Mutating a nanobody against a Bacillus PqqD family protein

The target is a PqqD family protein from Bacillus: MDISVNKDVIVYEENNEIILVNMIKNNFYALDHTGSEIWKKIELLSEVTKIIDSIFQEFDGEREVIKNEIMDFIFNLEKAGVIEIDK

The starting binder is a nanobody of 122 residues: EVQLVESGGGVVQPGRSLRLSCAASGFTISDYKMHWVRQAPGKGLEWIGNIDSGGNTNYNPSLKSLVTISRDDSTNTLYLQMNSLRAEDTAIYYCARIEYGQSISLENADSWGKGTLVTVSS

Backbone model:
């Protein structure tokens, strides 16, 4: 799966906090530190399997638990119109 | 019931200063990260900044020299001070409460005020 950031989303970052603003839906979303770290992987890697592998190398935990949490995060971003998932 | 009510907008001349207020009810404002955003006519939302429960502020880098966010816990009120106002600062100004999760999360604003209009016009 490939991920692209929706072109209508503005990204604000200060002090390791990320604010995402969807210019079409007129909503904004705040990411915590963990969400911000995953967001940076999304921007860098753009491919779901690579993002999961990168996070798993950096964090302790059960691979299936980490995978499911990352997938939930990704799907929530898609529902919010922040990203588009290309299957 | 959570409510946010912005006030203090109006018509103001370029170069002037203006302070907006956001009166909160139904929750204790100092327990949350509070945000100011604005929307100019025909444009999308622009994030202005926030203030956290400890009083730490973060600002949109393009506005950082022009705005100050503060809070009065005794009146449960959030403030936005704007200086050196320009025609491009004409917008509806909103305050918002945003909550974070403790794990991987994406949070949405779950409460918005109705906004207060600021018109900067000579």
């Amino acid at each position: 799966m490939d991920i692209s950031v929706n072109k209508d989303v503005i990204v604000y970052e200060e002090n390791n906090e990320i604010i995402l603003v969807n210019m079409i839906k007129n909503n904004f979303y705040a990411l915590d530190h963990t969400g911000s770290e995953i967001w940076k992987k999304i921007e860098l890697l753009s491919e779901v399997t690579k993002i999961i592998d990168s996070i798993f190398q950096e964090f302790d935990g059960e691979r299936e638990v980490i995978k499911n949490e990352i997938m939930d995060f990704i799907f929530n971003l898609e529902k919010a119109g922040v990203i588009e998932i290309d299957k | 019931e959570v409510q946010l009510v912005e006030s203090g907008g109006g018509v103001v001349q370029p170069g002037r200063s203006l302070r907006l207020s956001c009166a909160a009810s139904g929750f204790t404002i100092s327990d949350y990260k509070m945000h100011w955003v604005r929307q100019a006519p025909g444009k999308g939302l622009e994030w202005i900044g926030n203030i956290d429960s400890g009083g730490n502020t973060n600002y949109n880098p393009s506005l950082k020299s022009l705005v100050t966010i503060s809070r009065d816990d005794s009146t449960n009120t959030l403030y936005l001070q704007m200086n050196s106002l320009r025609a491009e600062d004409t917008a509806i100004y909103y305050c918002a409460r945003i909550e974070y999760g403790q794990s991987i999360s994406l949070e949405n604003a779950d409460s918005w005020g109705k906004g207060t209009l600021v018109t900067v016009s000579s």

All structures and binding effects here come from calculation rather than experiment. Residues are numbered sequentially along each chain, not by an antibody scheme.

At the start, the binder's His35, Val37, Ile98 and Trp112 gather around target Phe28, on a strand. In the binder's CDR3 loop, Tyr100 rests against target Ala30, Leu31 and Asp32. Binder Lys33 and Lys64 form salt bridges with target Glu17 and Glu14, respectively.

What happens on mutating lysine 33 to serine and serine 105 to aspartate? The CDR1 lysine pairs with target Glu17, while the CDR3 serine has no lasting contact.

Prediction: Computed binding goes down, and no reliable pose emerges. Losing the salt bridge and adding negative charge near an acidic surface could both contribute.

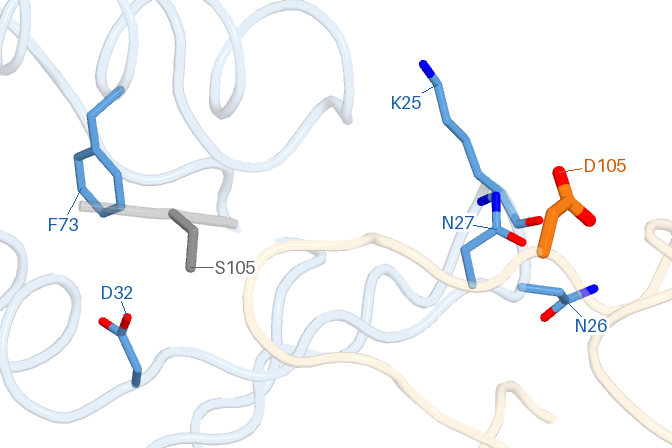
Serine 105 to aspartate is overlaid on the earlier pose, with the old side chain gray, the new one orange and target residues, including Asp32 and Phe73, blue. Only one of the repeated predictions is pictured each time, with dashes for its possible hydrogen bonds; the description keeps to bonds found in a majority of the models.

What about glutamate 107 to aspartate and alanine 109 to arginine, two CDR3 positions without a steady partner?

Prediction: The calculation shows little difference. Neither new side chain engages the target, though binder Asn58 gains a hydrogen bond to target Glu17.

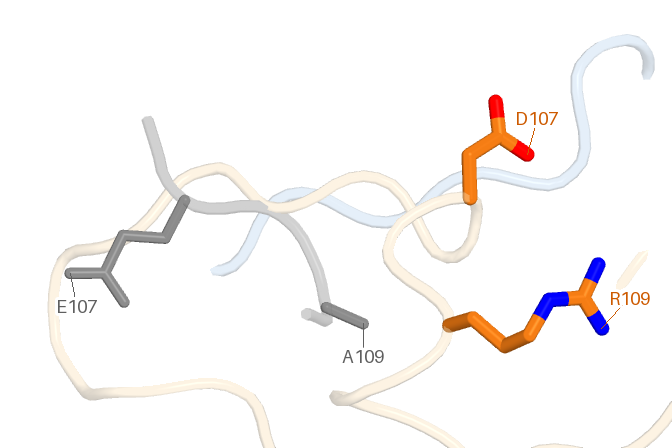
Glutamate 107 to aspartate and alanine 109 to arginine are shown with the old binder overlaid on the new pose and no target residue nearby.

Binder His35 touches target Phe28, and binder Asn58 lies against target Glu14 while hydrogen bonding to Asn15. How does histidine 35 to glutamate with asparagine 58 to lysine fare?

Prediction: The mutant is disfavored by the calculation and cannot be placed with confidence. Burying a charge beside a phenyl ring may be costly, but the two mutations are not separated here.

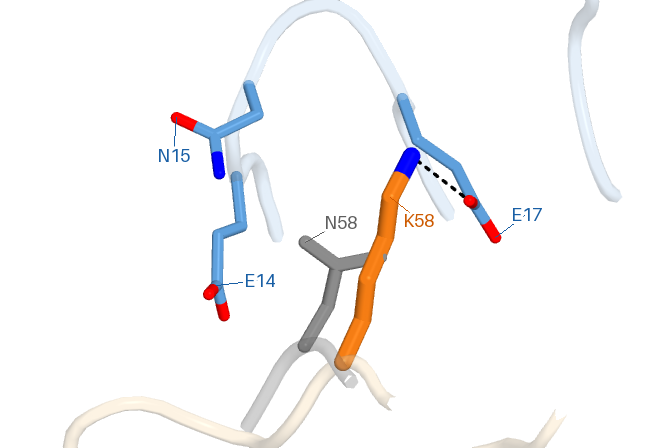
Asparagine 58 to lysine appears beside target Glu14, Asn15 and Glu17.

Does it matter if two CDR3 residues with no stable contacts change, serine 103 to histidine and serine 105 to lysine?

Prediction: Computed binding holds level. Binder Lys105 makes a backbone hydrogen bond to target Asp32, apparently of little net value, and binder His103 stays free.

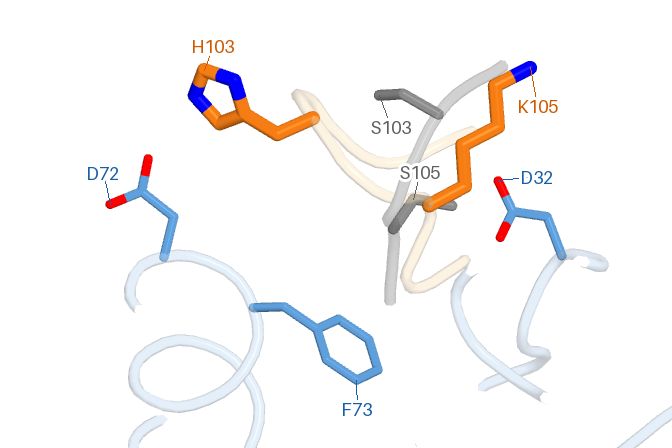
Serine 105 to lysine and serine 103 to histidine are drawn with target Asp32, Asp72 and Phe73.

The ring of binder Tyr100 covers target Ala30, Leu31 and Asp32. What follows from tyrosine 100 to methionine, together with the unengaged serine 103 to lysine?

Prediction: Binding is predicted to stay about the same. Methionine loses the ring's contacts, and lysine only grazes target Asp32. New contacts from binder Ile98 to target Ala30 and binder Asn58 to target Glu17 may compensate.

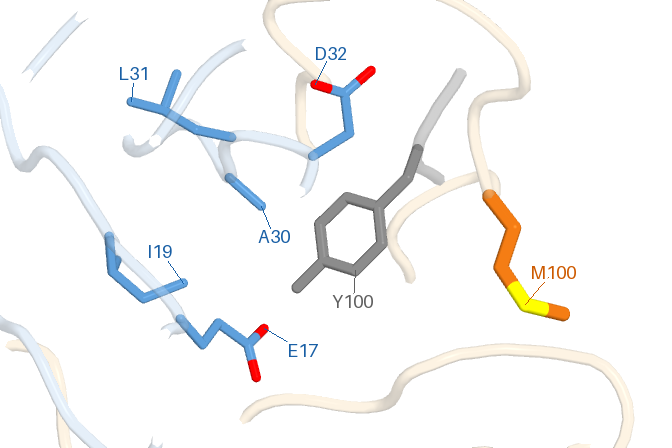
Tyrosine 100 to methionine is shown near target Ala30, Leu31 and Asp32.

Binder Asn50 just brushes target Glu17, and binder Ile104 has no regular partner. What do asparagine 50 to histidine and isoleucine 104 to valine do?

Prediction: The calculation has no clear preference, so the starting design stays. Binder His50 and Asn58 hydrogen bond to target Glu17, and the valine's backbone pairs with that of target Phe28. These added contacts do not explain the flat result.

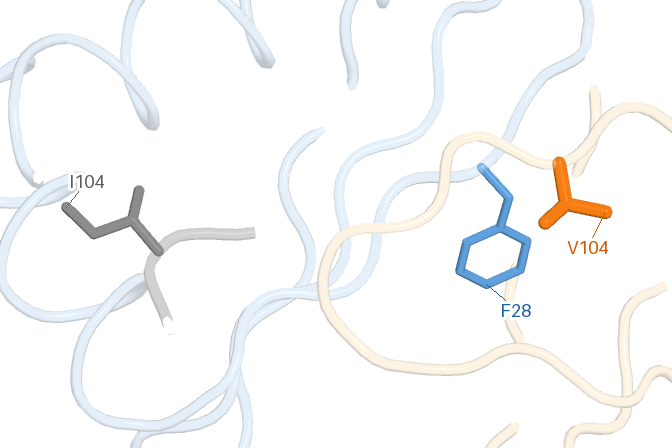
Isoleucine 104 to valine appears by target Phe28, with the old binder overlaid on the new pose.

What is the effect of isoleucine 98 to valine and glutamate 107 to glycine? The isoleucine leans on target Phe28, while the glutamate holds nothing steadily.

Prediction: Computed binding goes up, making this the best design so far and the base for further mutations. The valine keeps its hold on target Phe28. Binder Gly107 and Ser105 form backbone-to-backbone hydrogen bonds with target Ala30 and Asp32, respectively, and binder Ser105 and Leu106 reach target Phe73. Glycine may let the loop settle along the strand, though the smaller valine could also help.

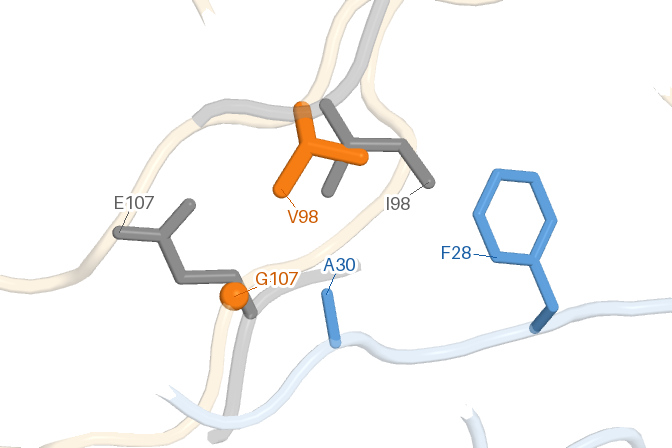
Isoleucine 98 to valine and glutamate 107 to glycine are shown with target Phe28 and Ala30.

Binder Asn58 now contacts target Glu14, Asn15 and Glu17, and binder Ile104 meets target Asn76. How about asparagine 58 to tyrosine with isoleucine 104 to leucine?

Prediction: Computed binding hardly moves. Tyrosine touches both glutamates but loses the hydrogen bond to target Asn15, and leucine only skims target Asp32. The lost contacts seem dispensable.

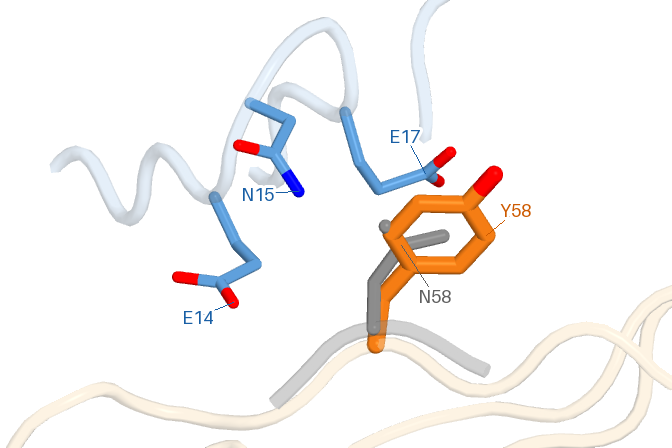
Asparagine 58 to tyrosine is drawn with target Glu14, Asn15 and Glu17.

What if two binder residues now touching target Phe28 change, histidine 35 to leucine and alanine 109 to phenylalanine?

Prediction: The pair is predicted to impair binding. The new ring touches target Phe28, but binder positions 35, 96 and 98 all lose it, and the leucine scarcely reaches target Ile19. The ring may crowd a snug cluster, or leucine may fill the histidine's place poorly.

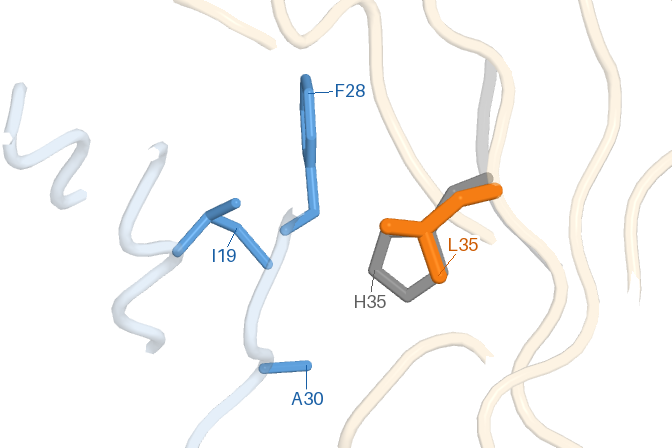
Histidine 35 to leucine is shown among target Ile19, Phe28 and Ala30.

Binder Tyr100 still covers target Ala30 through Asp32, while binder Ser105 hydrogen bonds to target Asp32 and touches Phe73. What comes of tyrosine 100 to valine and serine 105 to tryptophan?

Prediction: The mutant is neither favored nor disfavored by the calculation. Tryptophan keeps the backbone bond to target Asp32 and spreads over the target's helical residues Thr34, Gly35, Ile38, Glu69 and Phe73. Valine loses the tyrosine's contacts, so a gain and a loss may cancel.

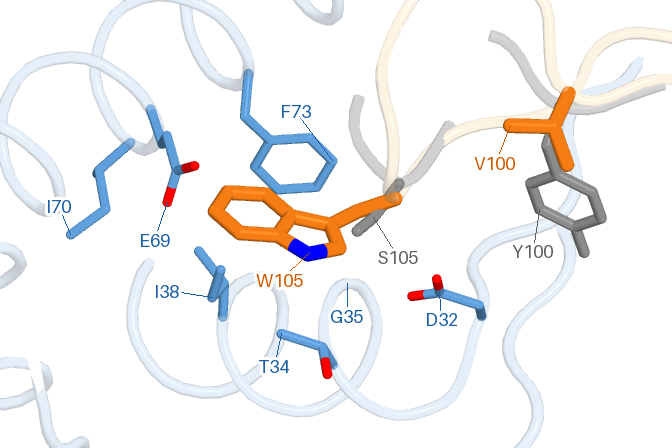
Serine 105 to tryptophan and tyrosine 100 to valine appear with target residues including Asp32, Ile38 and Phe73.

How does asparagine 58 to lysine fare alongside serine 103 to asparagine? Binder Asn58 contacts target Glu14, Asn15 and Glu17, and the serine has no fixed partner.

Prediction: Computed binding is essentially unchanged, despite a new salt bridge from the lysine to target Glu17. Tolerance of lysine here suggests that glutamate at binder position 35 was the earlier problem, although the background differs.

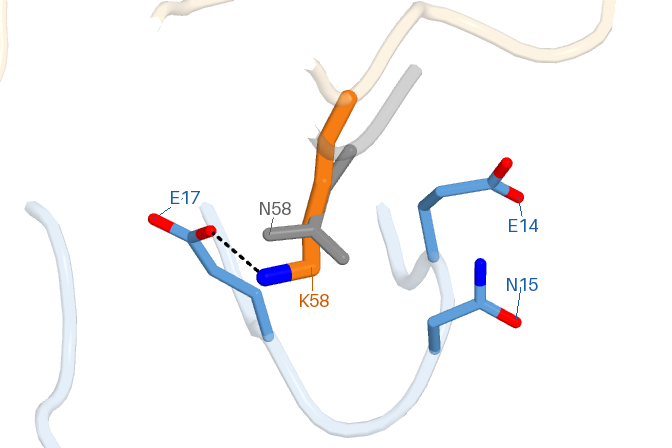
Asparagine 58 to lysine is shown with target Glu14, Asn15 and Glu17.

With binder Tyr100 on target Ala30 through Asp32, and binder Ser105 on target Asp32 and Phe73, what do tyrosine 100 to phenylalanine and serine 105 to phenylalanine bring?

Prediction: The mutant is strongly favored by the calculation and becomes the best design so far. Binder Phe100 retains the tyrosine's contacts. Binder Phe105 keeps the backbone bond and nestles against target Asp32, Thr34, Gly35, Ile38, Glu69 and Phe73, while binder Ile104 gains target Glu69. The likely benefit is filling a partly nonpolar patch between helices without giving up the strand contacts.

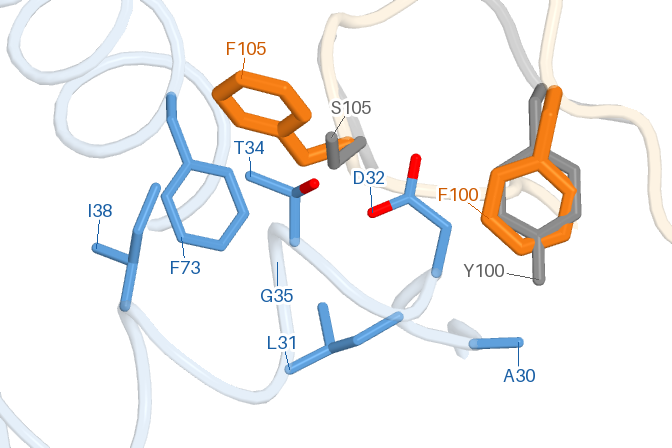
Serine 105 and tyrosine 100, each mutated to phenylalanine, are drawn with target residues including Ala30, Asp32, Ile38 and Phe73.

Binder Phe100 lies on target Ala30 through Asp32, and binder Leu106 on target Tyr29, Phe73, Asn76 and Leu77. What about phenylalanine 100 to asparagine with leucine 106 to tryptophan?

Prediction: Computed binding goes down sharply. Tryptophan adds target Leu31 and Ala80, but asparagine makes no lasting contact, and binder Phe105 and Ser103 lose their packing against target Asp32 and Asn76, respectively. The missing ring, a loop displaced by extra bulk, or both may be responsible.

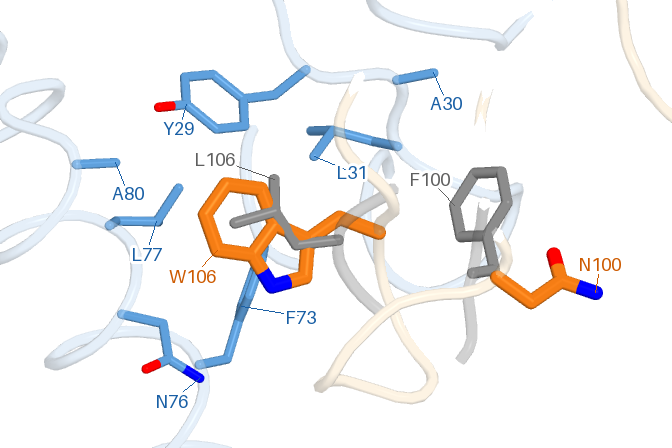
Leucine 106 to tryptophan and phenylalanine 100 to asparagine appear with target residues including Tyr29, Leu31, Phe73 and Ala80.

What results from alanine 96 to tryptophan and phenylalanine 100 to lysine? The alanine adjoins target Phe28, and the phenylalanine spans target Ala30 through Asp32.

Prediction: These mutations are predicted to impair binding severely, leaving no trustworthy pose. Tryptophan may not fit beside target Phe28, and lysine offers no flat ring for the strand.

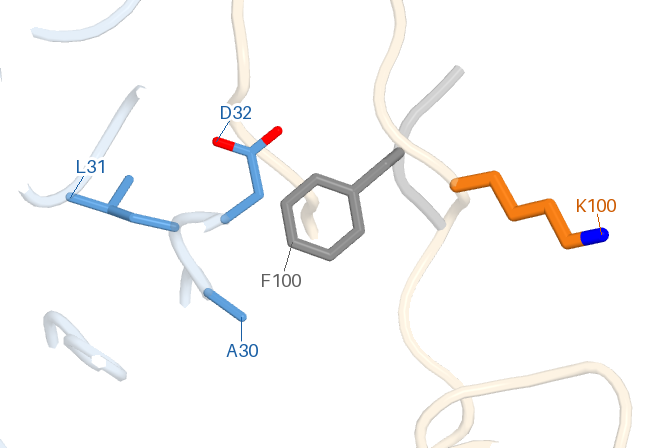
Phenylalanine 100 to lysine is shown by target Ala30, Leu31 and Asp32.

Binder Lys33 pairs with target Glu17, and binder Phe105 fills the patch around target Ile38 and Phe73. What do lysine 33 to serine and phenylalanine 105 to aspartate do here?

Prediction: The calculation disfavors the mutant. The salt bridge disappears. Aspartate keeps the backbone bond but loses target Gly35, Ile38 and Glu69, and brings a like charge close to target Asp32. Both mutations plausibly cost something.

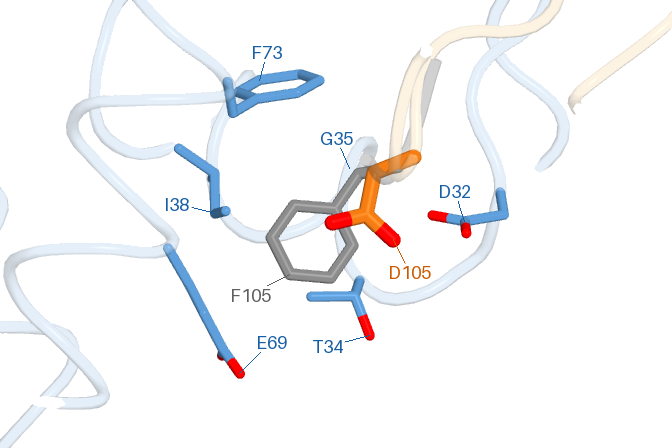
Phenylalanine 105 to aspartate is drawn with target residues including Asp32, Ile38, Glu69 and Phe73.

How does histidine 35 to leucine combine with leucine 106 to proline? Binder His35 touches target Phe28, and binder Leu106 touches target Tyr29, Phe73, Asn76 and Leu77.

Prediction: Computed binding falls steeply, and the binder's placement is uncertain. Proline may distort the backbone that pairs with the target, though leucine at binder position 35 also appears in an earlier disfavored mutant.

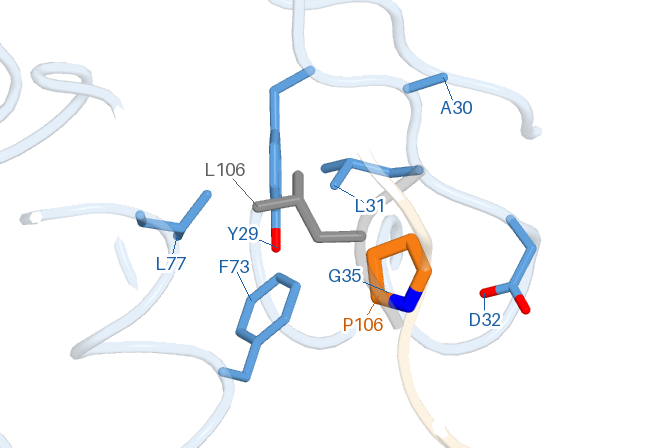
Leucine 106 to proline appears with target residues including Tyr29, Phe73 and Leu77.

Binder Ser103 now rests on target Asn76, and binder Ala109 on target Phe28. What follows from serine 103 to glutamate and alanine 109 to valine?

Prediction: The pair is predicted to improve binding and is kept. Both positions retain their partners, while binder Leu45 loses target Phe28 and binder Leu106 loses target Phe73 and Leu77. Valine may fit the ring more closely, but the contacts do not explain the gain.

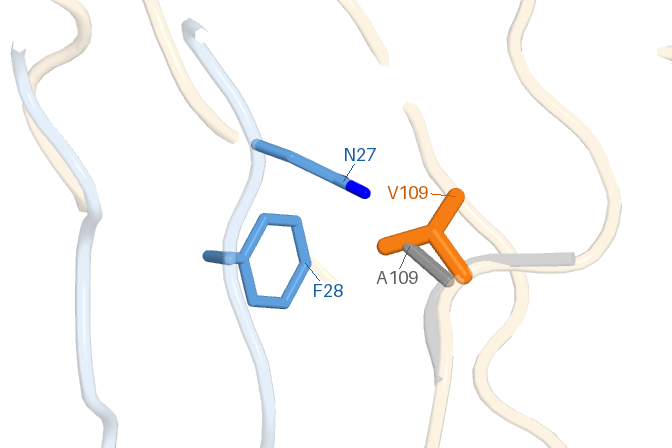
Alanine 109 to valine is shown beside target Asn27 and Phe28.

This mutant is the best overall, with computed binding far above the start and a confidently modelled interface. It carries Val98, Phe100, Glu103, Phe105, Gly107 and Val109: EVQLVESGGGVVQPGRSLRLSCAASGFTISDYKMHWVRQAPGKGLEWIGNIDSGGNTNYNPSLKSLVTISRDDSTNTLYLQMNSLRAEDTAIYYCARVEFGQEIFLGNVDSWGKGTLVTVSS

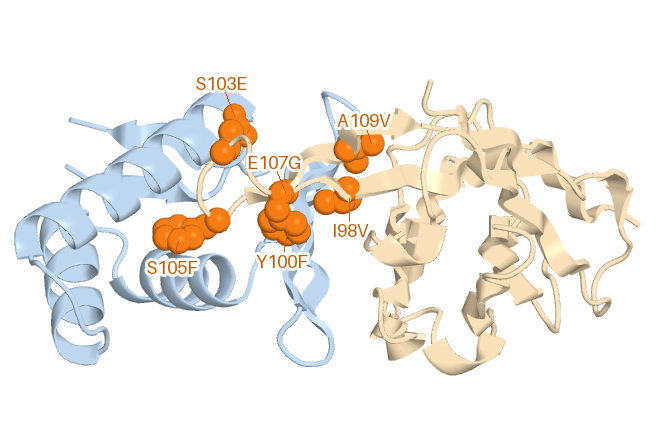
The final complex shows the target in pale blue, the binder in pale orange and the mutated side chains as orange spheres.

The predictions favor a binder that encloses target Phe28 with His35, Val37, Trp112 and compact nonpolar side chains at 96, 98 and 109. They favor a CDR3 whose backbone bonds to target Ala30 and Asp32, with glycine at 107, leucine at 106 and phenylalanine at 105 against the target's helices. Phenylalanine at binder position 100 covers the strand, although an early mutant does without a ring there. Binder Lys33 and Lys64 complement the target's glutamates, while positions 58, 103 and 104 tolerate variety.

Because the mutations come in pairs, individual blame remains an inference. Still, the predictions argue against replacing binder Lys33 or His35, and against large rings at 96, 106 or 109, proline at 106, asparagine or lysine at 100, and aspartate at 105 beside target Asp32.